Antibody edits against protein NATD1

The surface of protein NATD1 covered by this antibody Fv is a set of strands and adjoining loops, mixing hydrophobic and charged side chains. All structures and binding outcomes here come from computation, not measurement.

Target: MAHATPPSALEQGGPIRVEHDRQRRQFSVRLNGCHDRAVLLYEYVGKRIVDLQHTEVPDAYRGRGIAKHLAKAALDFVVEEDLKAHLTCWYIQKYVKENPLPQYLERLQP

Starting design: VH: QVQLKESGPGILQPSQTLSLTCSFSGFSSSTFLLGPSWIRQPSGKGLEWLAHIIVDDDENYNPSLKSRLKISKDTSNNQVFLKITSVDTADTATYYCVQNSPYYWGQGTSVTVSS VL: DIVLTQSPGSLAVSLGQRATISCRASESLDDIPGADLHWYQQKPGQPPKLLIYRDSLRASGIPDRFSGSGSRTDFTLTINPVEADDVATYYCQQRSLSSSTFGAGTKLEIK

Structure prediction before any mutation:
Amino acid sequence: MAHATPPSALEQGGPIRVEHDRQRRQFSVRLNGCHDRAVLLYEYVGKRIVDLQHTEVPDAYRGRGIAKHLAKAALDFVVEEDLKAHLTCWYIQKYVKENPLPQYLERLQP
Amino acid sequence: QVQLKESGPGILQPSQTLSLTCSFSGFSSSTFLLGPSWIRQPSGKGLEWLAHIIVDDDENYNPSLKSRLKISKDTSNNQVFLKITSVDTADTATYYCVQNSPYYWGQGTSVTVSS
Amino acid sequence: DIVLTQSPGSLAVSLGQRATISCRASESLDDIPGADLHWYQQKPGQPPKLLIYRDSLRASGIPDRFSGSGSRTDFTLTINPVEADDVATYYCQQRSLSSSTFGAGTKLEIK
Repeated sequence: MAHATPPSALEQGGPIRVEHDRQRRQFSVRLNGCHDRAVLLYEYVGKRIVDLQHTEVPDAYRGRGIAKHLAKAALDFVVEEDLKAHLTCWYIQKYVKENPLPQYLERLQP
Repeated sequence: QVQLKESGPGILQPSQTLSLTCSFSGFSSSTFLLGPSWIRQPSGKGLEWLAHIIVDDDENYNPSLKSRLKISKDTSNNQVFLKITSVDTADTATYYCVQNSPYYWGQGTSVTVSS
Repeated sequence: DIVLTQSPGSLAVSLGQRATISCRASESLDDIPGADLHWYQQKPGQPPKLLIYRDSLRASGIPDRFSGSGSRTDFTLTINPVEADDVATYYCQQRSLSSSTFGAGTKLEIK
């Protein structure tokens, strides 16, 4: 059975939709009907501790708030799952500085 | 950019304790979140995981060797250590220090246990 | 203990063709905290070189002719097209927070 790639939120004109693949430990946003995605990767470094490692948004799609949505989704996941987090990713460090919510800050490891 | 360098005795005799050191350079703050692993490979054979340390100094060992292994770390000097007690010729191998996130291997150090 | 069974033990593939290497885990990796499946290439006298990590993510500098797929217990490394430089032994590794194991390796040769 063949399936067409679902249209992205950007192609539908709706809000940016972040997908969370728990097995791959990645958050992503589909950028078009092809295979282009923006991603945020994380890794478990302890049973209840994650490292938010890498955010990548292709140049053509920068400036649209995609990275902010990825960062928010990842940090909300940390809060919802009652995890602790290290922030290796430069962009997420920036996002937290710009959005210093207490529920984020109390879960950050140095 | 990250460099791992293993050092060890080269040659030792049965019943002695093998002491290995892994020294790190050029690494990020996340190096010790998953602590390096020790992995060995006898000549011409497969790879065997020995131990790693994860966050909160949780030490994890290969169960078949656990009674003979001790892993430890010195974060102030960027070093991880492995000891293997009561060695015999089956412990002859190349020993690797491996960073677990990102995954990067040292060049290995050869250890021969001669009778 | 998670046992990884690689198959085949060796294979010969013509240049330009597809090589497929299987790794089967004795337990589902989804049920083990932090467990992932990684693939390595090793040439004689060298340490293993990471190809694929976390099941399907390509390591830095690895060409897209290397791909990983699978989940739970069944994982596959695909090399397509095979080039002469791909002659090596390939290992799968599971790594979790508490342990790690390796498959026995698969030797790839050009026929």

Numbering is sequential along each chain. Antibody residues are marked heavy-chain or light-chain. Each mutant is built on and compared with the running best, initially the starting design.

Problem. Light-chain L97, in CDR-L3, rests against target Y44, V45, G46 and K47. What does L97E do?

Solution. Predicted affinity falls, and the starting design stays. The mutant cannot be placed confidently, but a carboxylate may be a poor substitute for leucine's nonpolar contact, even near a lysine.

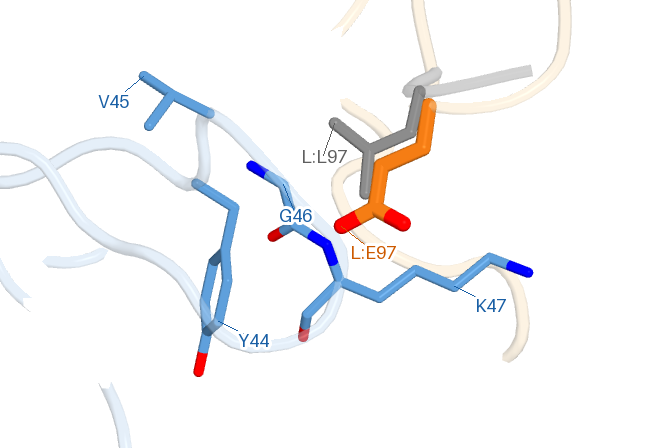
Light-chain L97E overlaid on the earlier pose near target Y44 to K47, with old side chains gray, new ones orange and target residues blue. In every panel, a dashed line is a polar contact in that particular model; some don't hold up in repeat predictions, and the text doesn't count them.

Problem. Heavy-chain I54, in CDR-H2, only grazes target V45. How does I54F fare?

Solution. It is predicted to strengthen binding greatly and becomes the running best. The ring lies against target V45, G46 and K47, probably filling space that isoleucine cannot reach. Nearby, heavy-chain D58 gains a salt bridge to target K47.

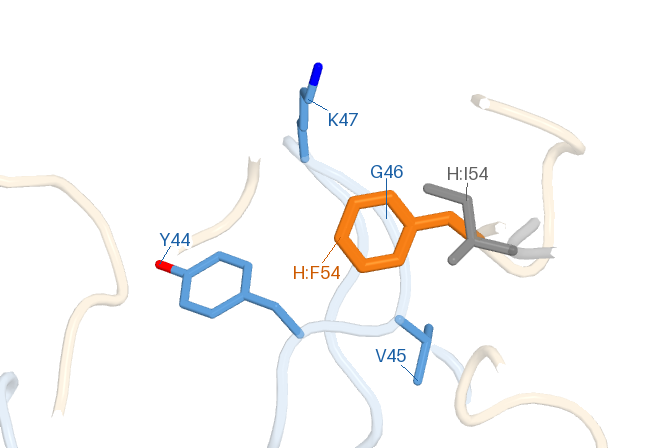
Heavy-chain I54F beside target Y44 to K47.

Problem. Heavy-chain F54 covers target V45 to K47, and heavy-chain D58 pairs with that lysine. What follows from F54V+D58N?

Solution. The result is a predicted loss, so both edits are dropped. Valine hardly reaches target V45, and asparagine makes no lasting contact. Reduced packing, the missing charge pair or both could be responsible.

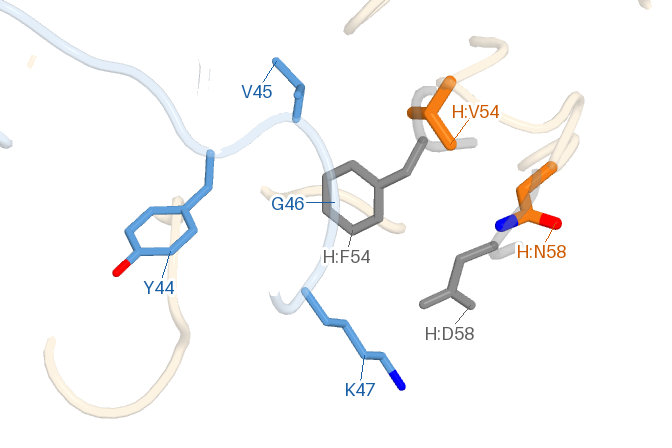
Heavy-chain F54V+D58N beside target Y44 to K47.

Problem. Heavy-chain F54 sits on target V45 to K47, and light-chain D30 brushes target Q23. Light-chain R54, in CDR-L2, hydrogen-bonds to the backbone of target R24, R25 and Y42 and pairs with E43. What about heavy-chain F54Y with light-chain D30K+R54L?

Solution. Predicted affinity falls sharply, and nothing is kept. No reliable pose emerges. Leucine cannot supply arginine's hydrogen bonds, a plausible cause, though the other edits may contribute.

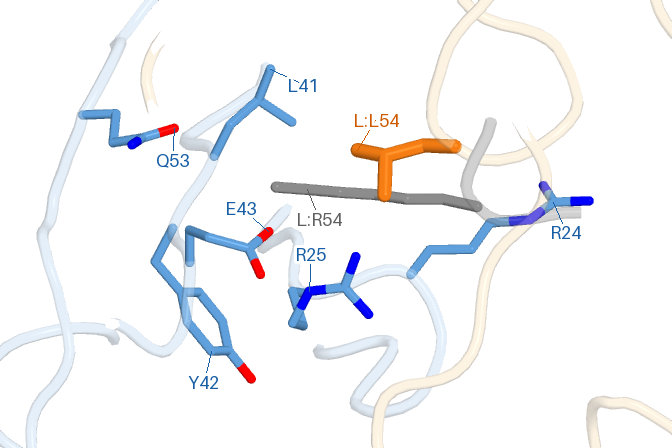
Light-chain R54L near target R24, R25, Y42 and E43.

Problem. Heavy-chain Y103, in CDR-H3, has no stable target contact. What does Y103H do?

Solution. Predicted binding is essentially unchanged, and the edit is set aside. Histidine also stays clear of the target, which probably explains the indifference.

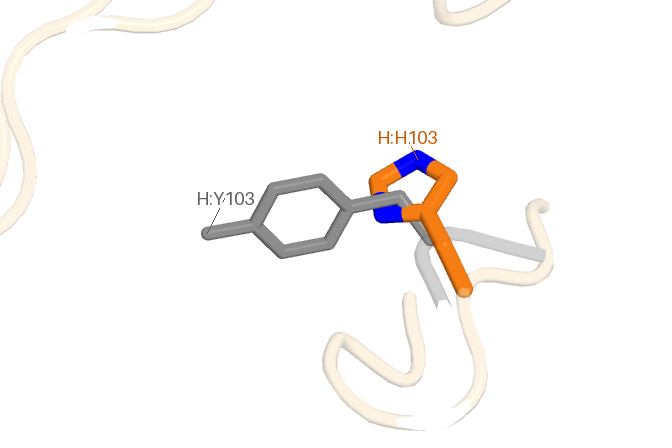
Heavy-chain Y103H, with no target residue close enough to draw.

Problem. Light-chain R54 bonds to the target backbone and E43, but lies near the like charge of target R25. How does R54E fare?

Solution. This edit alone is predicted to impair binding severely and is discarded. The pose becomes uncertain. Glutamate cannot donate those hydrogen bonds and would face target E43, costs that likely outweigh any attraction to R25.

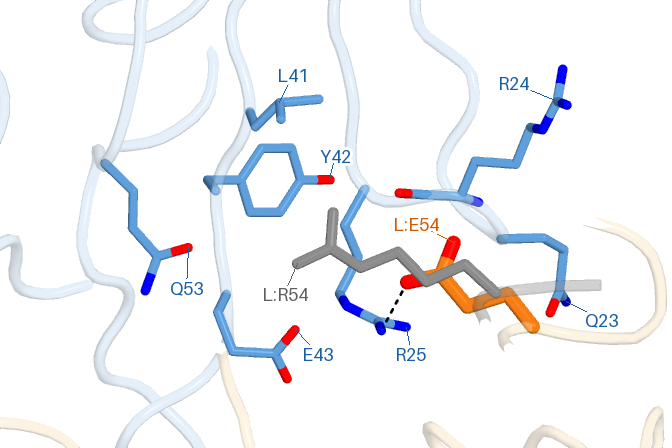
Light-chain R54E near target R24, R25, Y42 and E43.

Problem. Heavy-chain F32 and G35 in CDR-H1, and P102 in CDR-H3, make no persistent target contacts. What follows from F32G+G35R+P102R?

Solution. Predicted affinity rises, giving a new running best. Heavy-chain R35 forms a salt bridge with target E43 and a hydrogen bond to the Y44 backbone. Heavy-chain R102 skims target H54, while heavy-chain G32 makes no contact. The new charge pair is an appealing explanation, but no mutant isolates it.

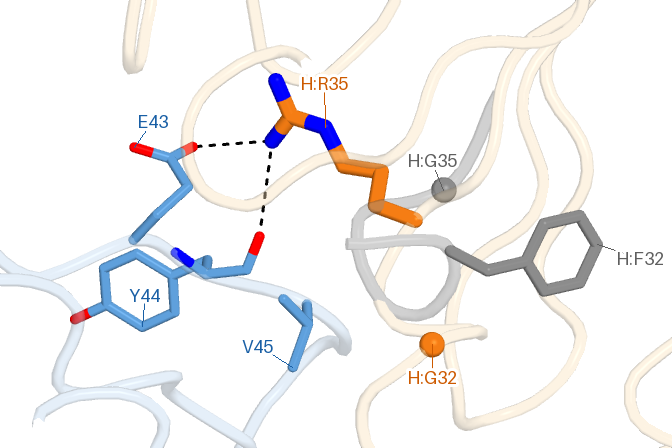
Heavy-chain F32G+G35R near target E43, Y44 and V45.

Problem. Light-chain D30 brushes target Q23, and light-chain L57 leans on target L41. What about D30Q+L57I?

Solution. Predicted affinity holds about level, and neither edit is kept. Glutamine stays marginal and isoleucine packs against target R24 instead, perhaps trading one modest contact for another.

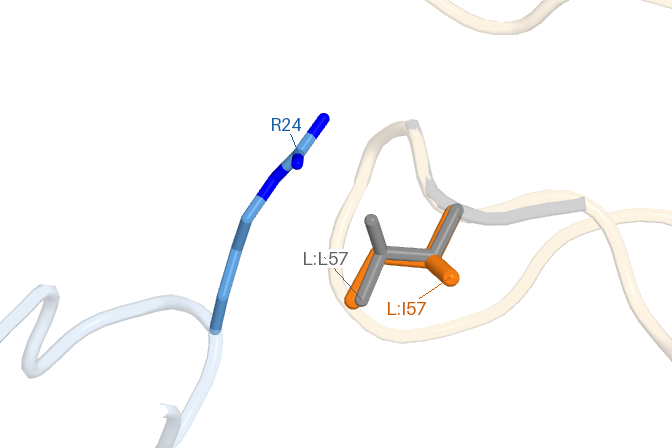
Light-chain L57I near target R24, with the old binder overlaid on the new pose.

Problem. Heavy-chain E59 has no regular target contact, and heavy-chain N100 lightly touches target E43, V45 and Q53. What does E59K+N100A do?

Solution. The pair is predicted to improve binding and joins the running best. Neither new residue holds a target contact, so the contacts leave this gain unexplained.

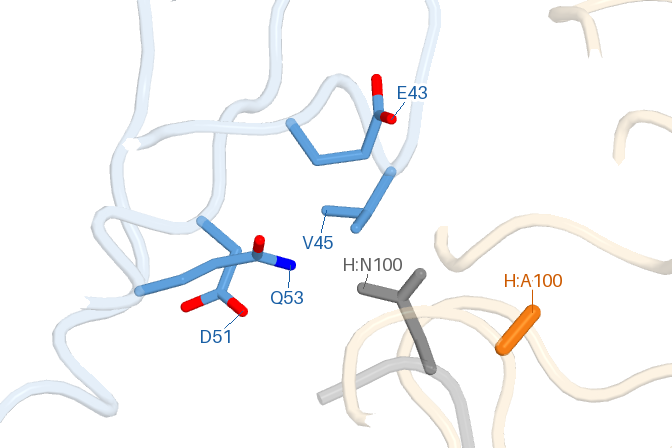
Heavy-chain N100A near target E43, V45, D51 and Q53.

Problem. Heavy-chain D58 now only grazes target K47, while light-chain D36 forms a salt bridge with target R25. How does heavy-chain D58E with light-chain D36Q fare?

Solution. Predicted affinity decreases, so the running best stands. Glutamate remains peripheral, and glutamine hydrogen-bonds to target R25 and the R24 backbone. Those neutral bonds may not repay the lost charge pair.

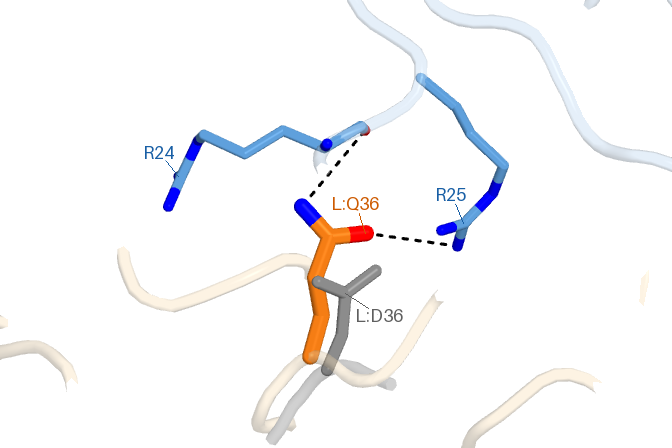
Light-chain D36Q beside target R24 and R25.

Problem. Heavy-chain P36 makes no sustained target contact. What follows from P36V?

Solution. There is little predicted change, and proline stays. Valine also misses the target, and small contact gains and losses elsewhere may cancel.

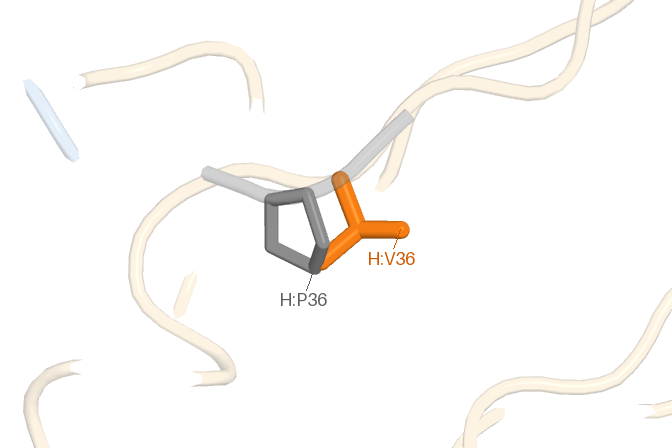
Heavy-chain P36V, with no target residue in drawing range.

Problem. Heavy-chain L34 nestles against target V45, D51 and H86. Light-chain R54 now bonds to target Q53 as well as the R24, R25 and Y42 backbone. What about heavy-chain L34Q with light-chain R54Q?

Solution. A large predicted loss rules the pair out. Heavy-chain Q34 keeps leucine's partners and adds a hydrogen bond to target H86, but light-chain Q54 retains only the R24 backbone bond. That thinner network is the likelier cause, consistent with the other replacements of this arginine.

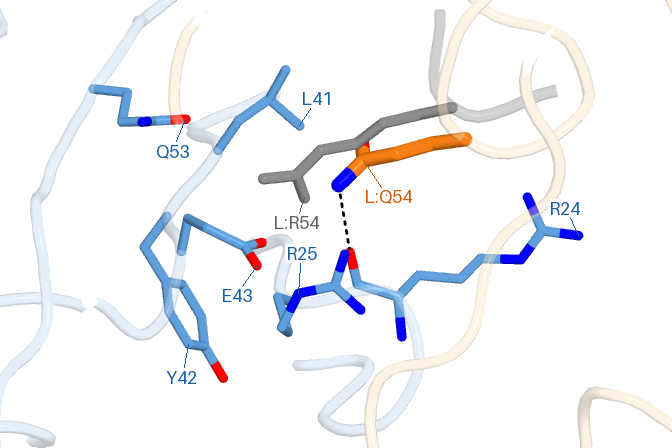
Light-chain R54Q near target R24, R25, Y42 and Q53.

Problem. Heavy-chain L34 contacts target V45, D51 and H86. Heavy-chain R102 now lies against target Q53 and hydrogen-bonds to T88, while light-chain P33 skims target Q23. What does heavy-chain L34I+R102H with light-chain P33R do?

Solution. The mutant is predicted to weaken binding markedly and is dropped. Isoleucine keeps only target V45, and histidine loses touch with the target. Light-chain R33 bonds to the target K47 backbone, apparently too little compensation.

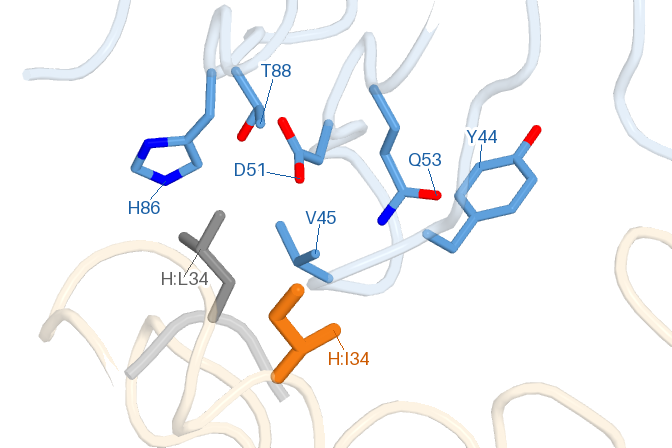
Heavy-chain L34I near target V45, D51 and H86.

Problem. Heavy-chain L34 spans target V45, D51 and H86, and the backbone of light-chain G34 hydrogen-bonds to target R25. How does heavy-chain L34N with light-chain G34D fare?

Solution. Predicted affinity falls, and neither edit carries forward. Light-chain D34 adds contacts with target Q23, R25 and Y44, but asparagine reaches only V45. The lost packing may outweigh the additions.

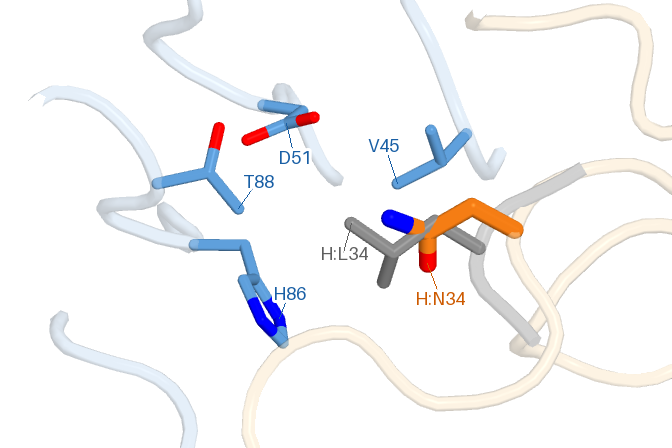
Heavy-chain L34N near target V45, D51 and H86.

Problem. In the heavy chain, R35 pairs with target E43, F54 covers target V45 and G46, and R102 engages target Q53 and T88. What follows from R35F+F54L+R102I?

Solution. Together they are predicted to impair binding and are discarded. Phenylalanine and leucine contact only target V45, and isoleucine scarcely meets Q53. Nonpolar side chains cannot replace the arginines' polar bonds, which probably contributes, as may losing the ring over target G46.

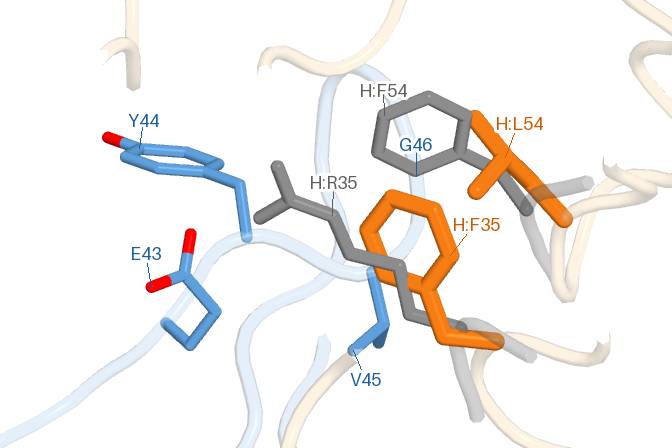
Heavy-chain R35F+F54L beside target E43 to G46.

Problem. Light-chain D30 brushes target Q23, and light-chain G34 bonds through its backbone to target R25. What about D30N+G34F?

Solution. Predicted affinity decreases steeply, and the running best remains. Without a trustworthy pose the reason is uncertain, though a bulky ring replacing glycine could crowd CDR-L1 against the target.

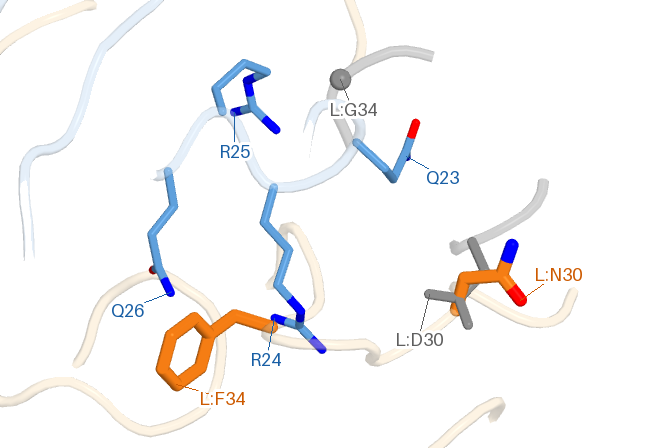
Light-chain D30N+G34F overlaid on the earlier pose near target Q23 to Q26.

The overall best carries heavy-chain F32G+G35R+I54F+E59K+N100A+P102R and the original light chain. Its interface is confidently modelled, and it is predicted to bind far more strongly than the starting design.

Final design: VH: QVQLKESGPGILQPSQTLSLTCSFSGFSSSTGLLRPSWIRQPSGKGLEWLAHIFVDDDKNYNPSLKSRLKISKDTSNNQVFLKITSVDTADTATYYCVQASRYYWGQGTSVTVSS VL: DIVLTQSPGSLAVSLGQRATISCRASESLDDIPGADLHWYQQKPGQPPKLLIYRDSLRASGIPDRFSGSGSRTDFTLTINPVEADDVATYYCQQRSLSSSTFGAGTKLEIK

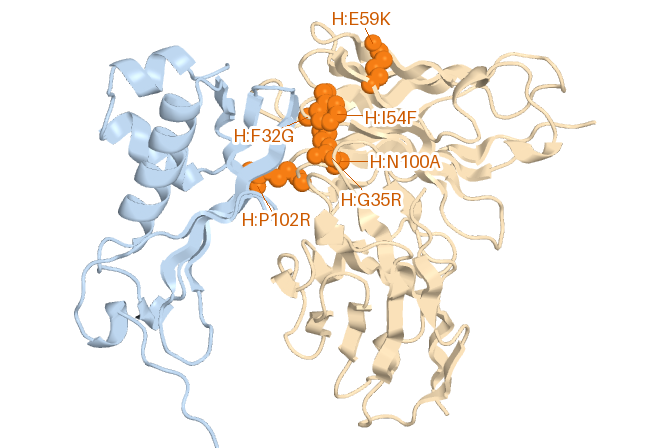
The final complex, with the target pale blue, the binder pale orange and changed side chains as orange spheres.

Against this target, the predictions favor nonpolar packing around V45, ringed by polar bonds. The best-supported choices, each tested by a single edit, are phenylalanine at heavy-chain 54 over target V45 and G46, arginine at light-chain 54 bonding to the target backbone, and leucine over glutamate at light-chain 97.

Combined edits suggest keeping leucine at heavy-chain 34 against target V45, D51 and H86, arginine at heavy-chain 35 for target E43, and arginine at heavy-chain 102 for target Q53 and T88. Target R25 appears to prefer aspartate at light-chain 36 and glycine at light-chain 34.

The predictions argue against smaller aliphatic side chains at heavy-chain 54, any tested replacement of light-chain R54 and, more tentatively, bulk at light-chain 34 or trading salt bridges for neutral contacts.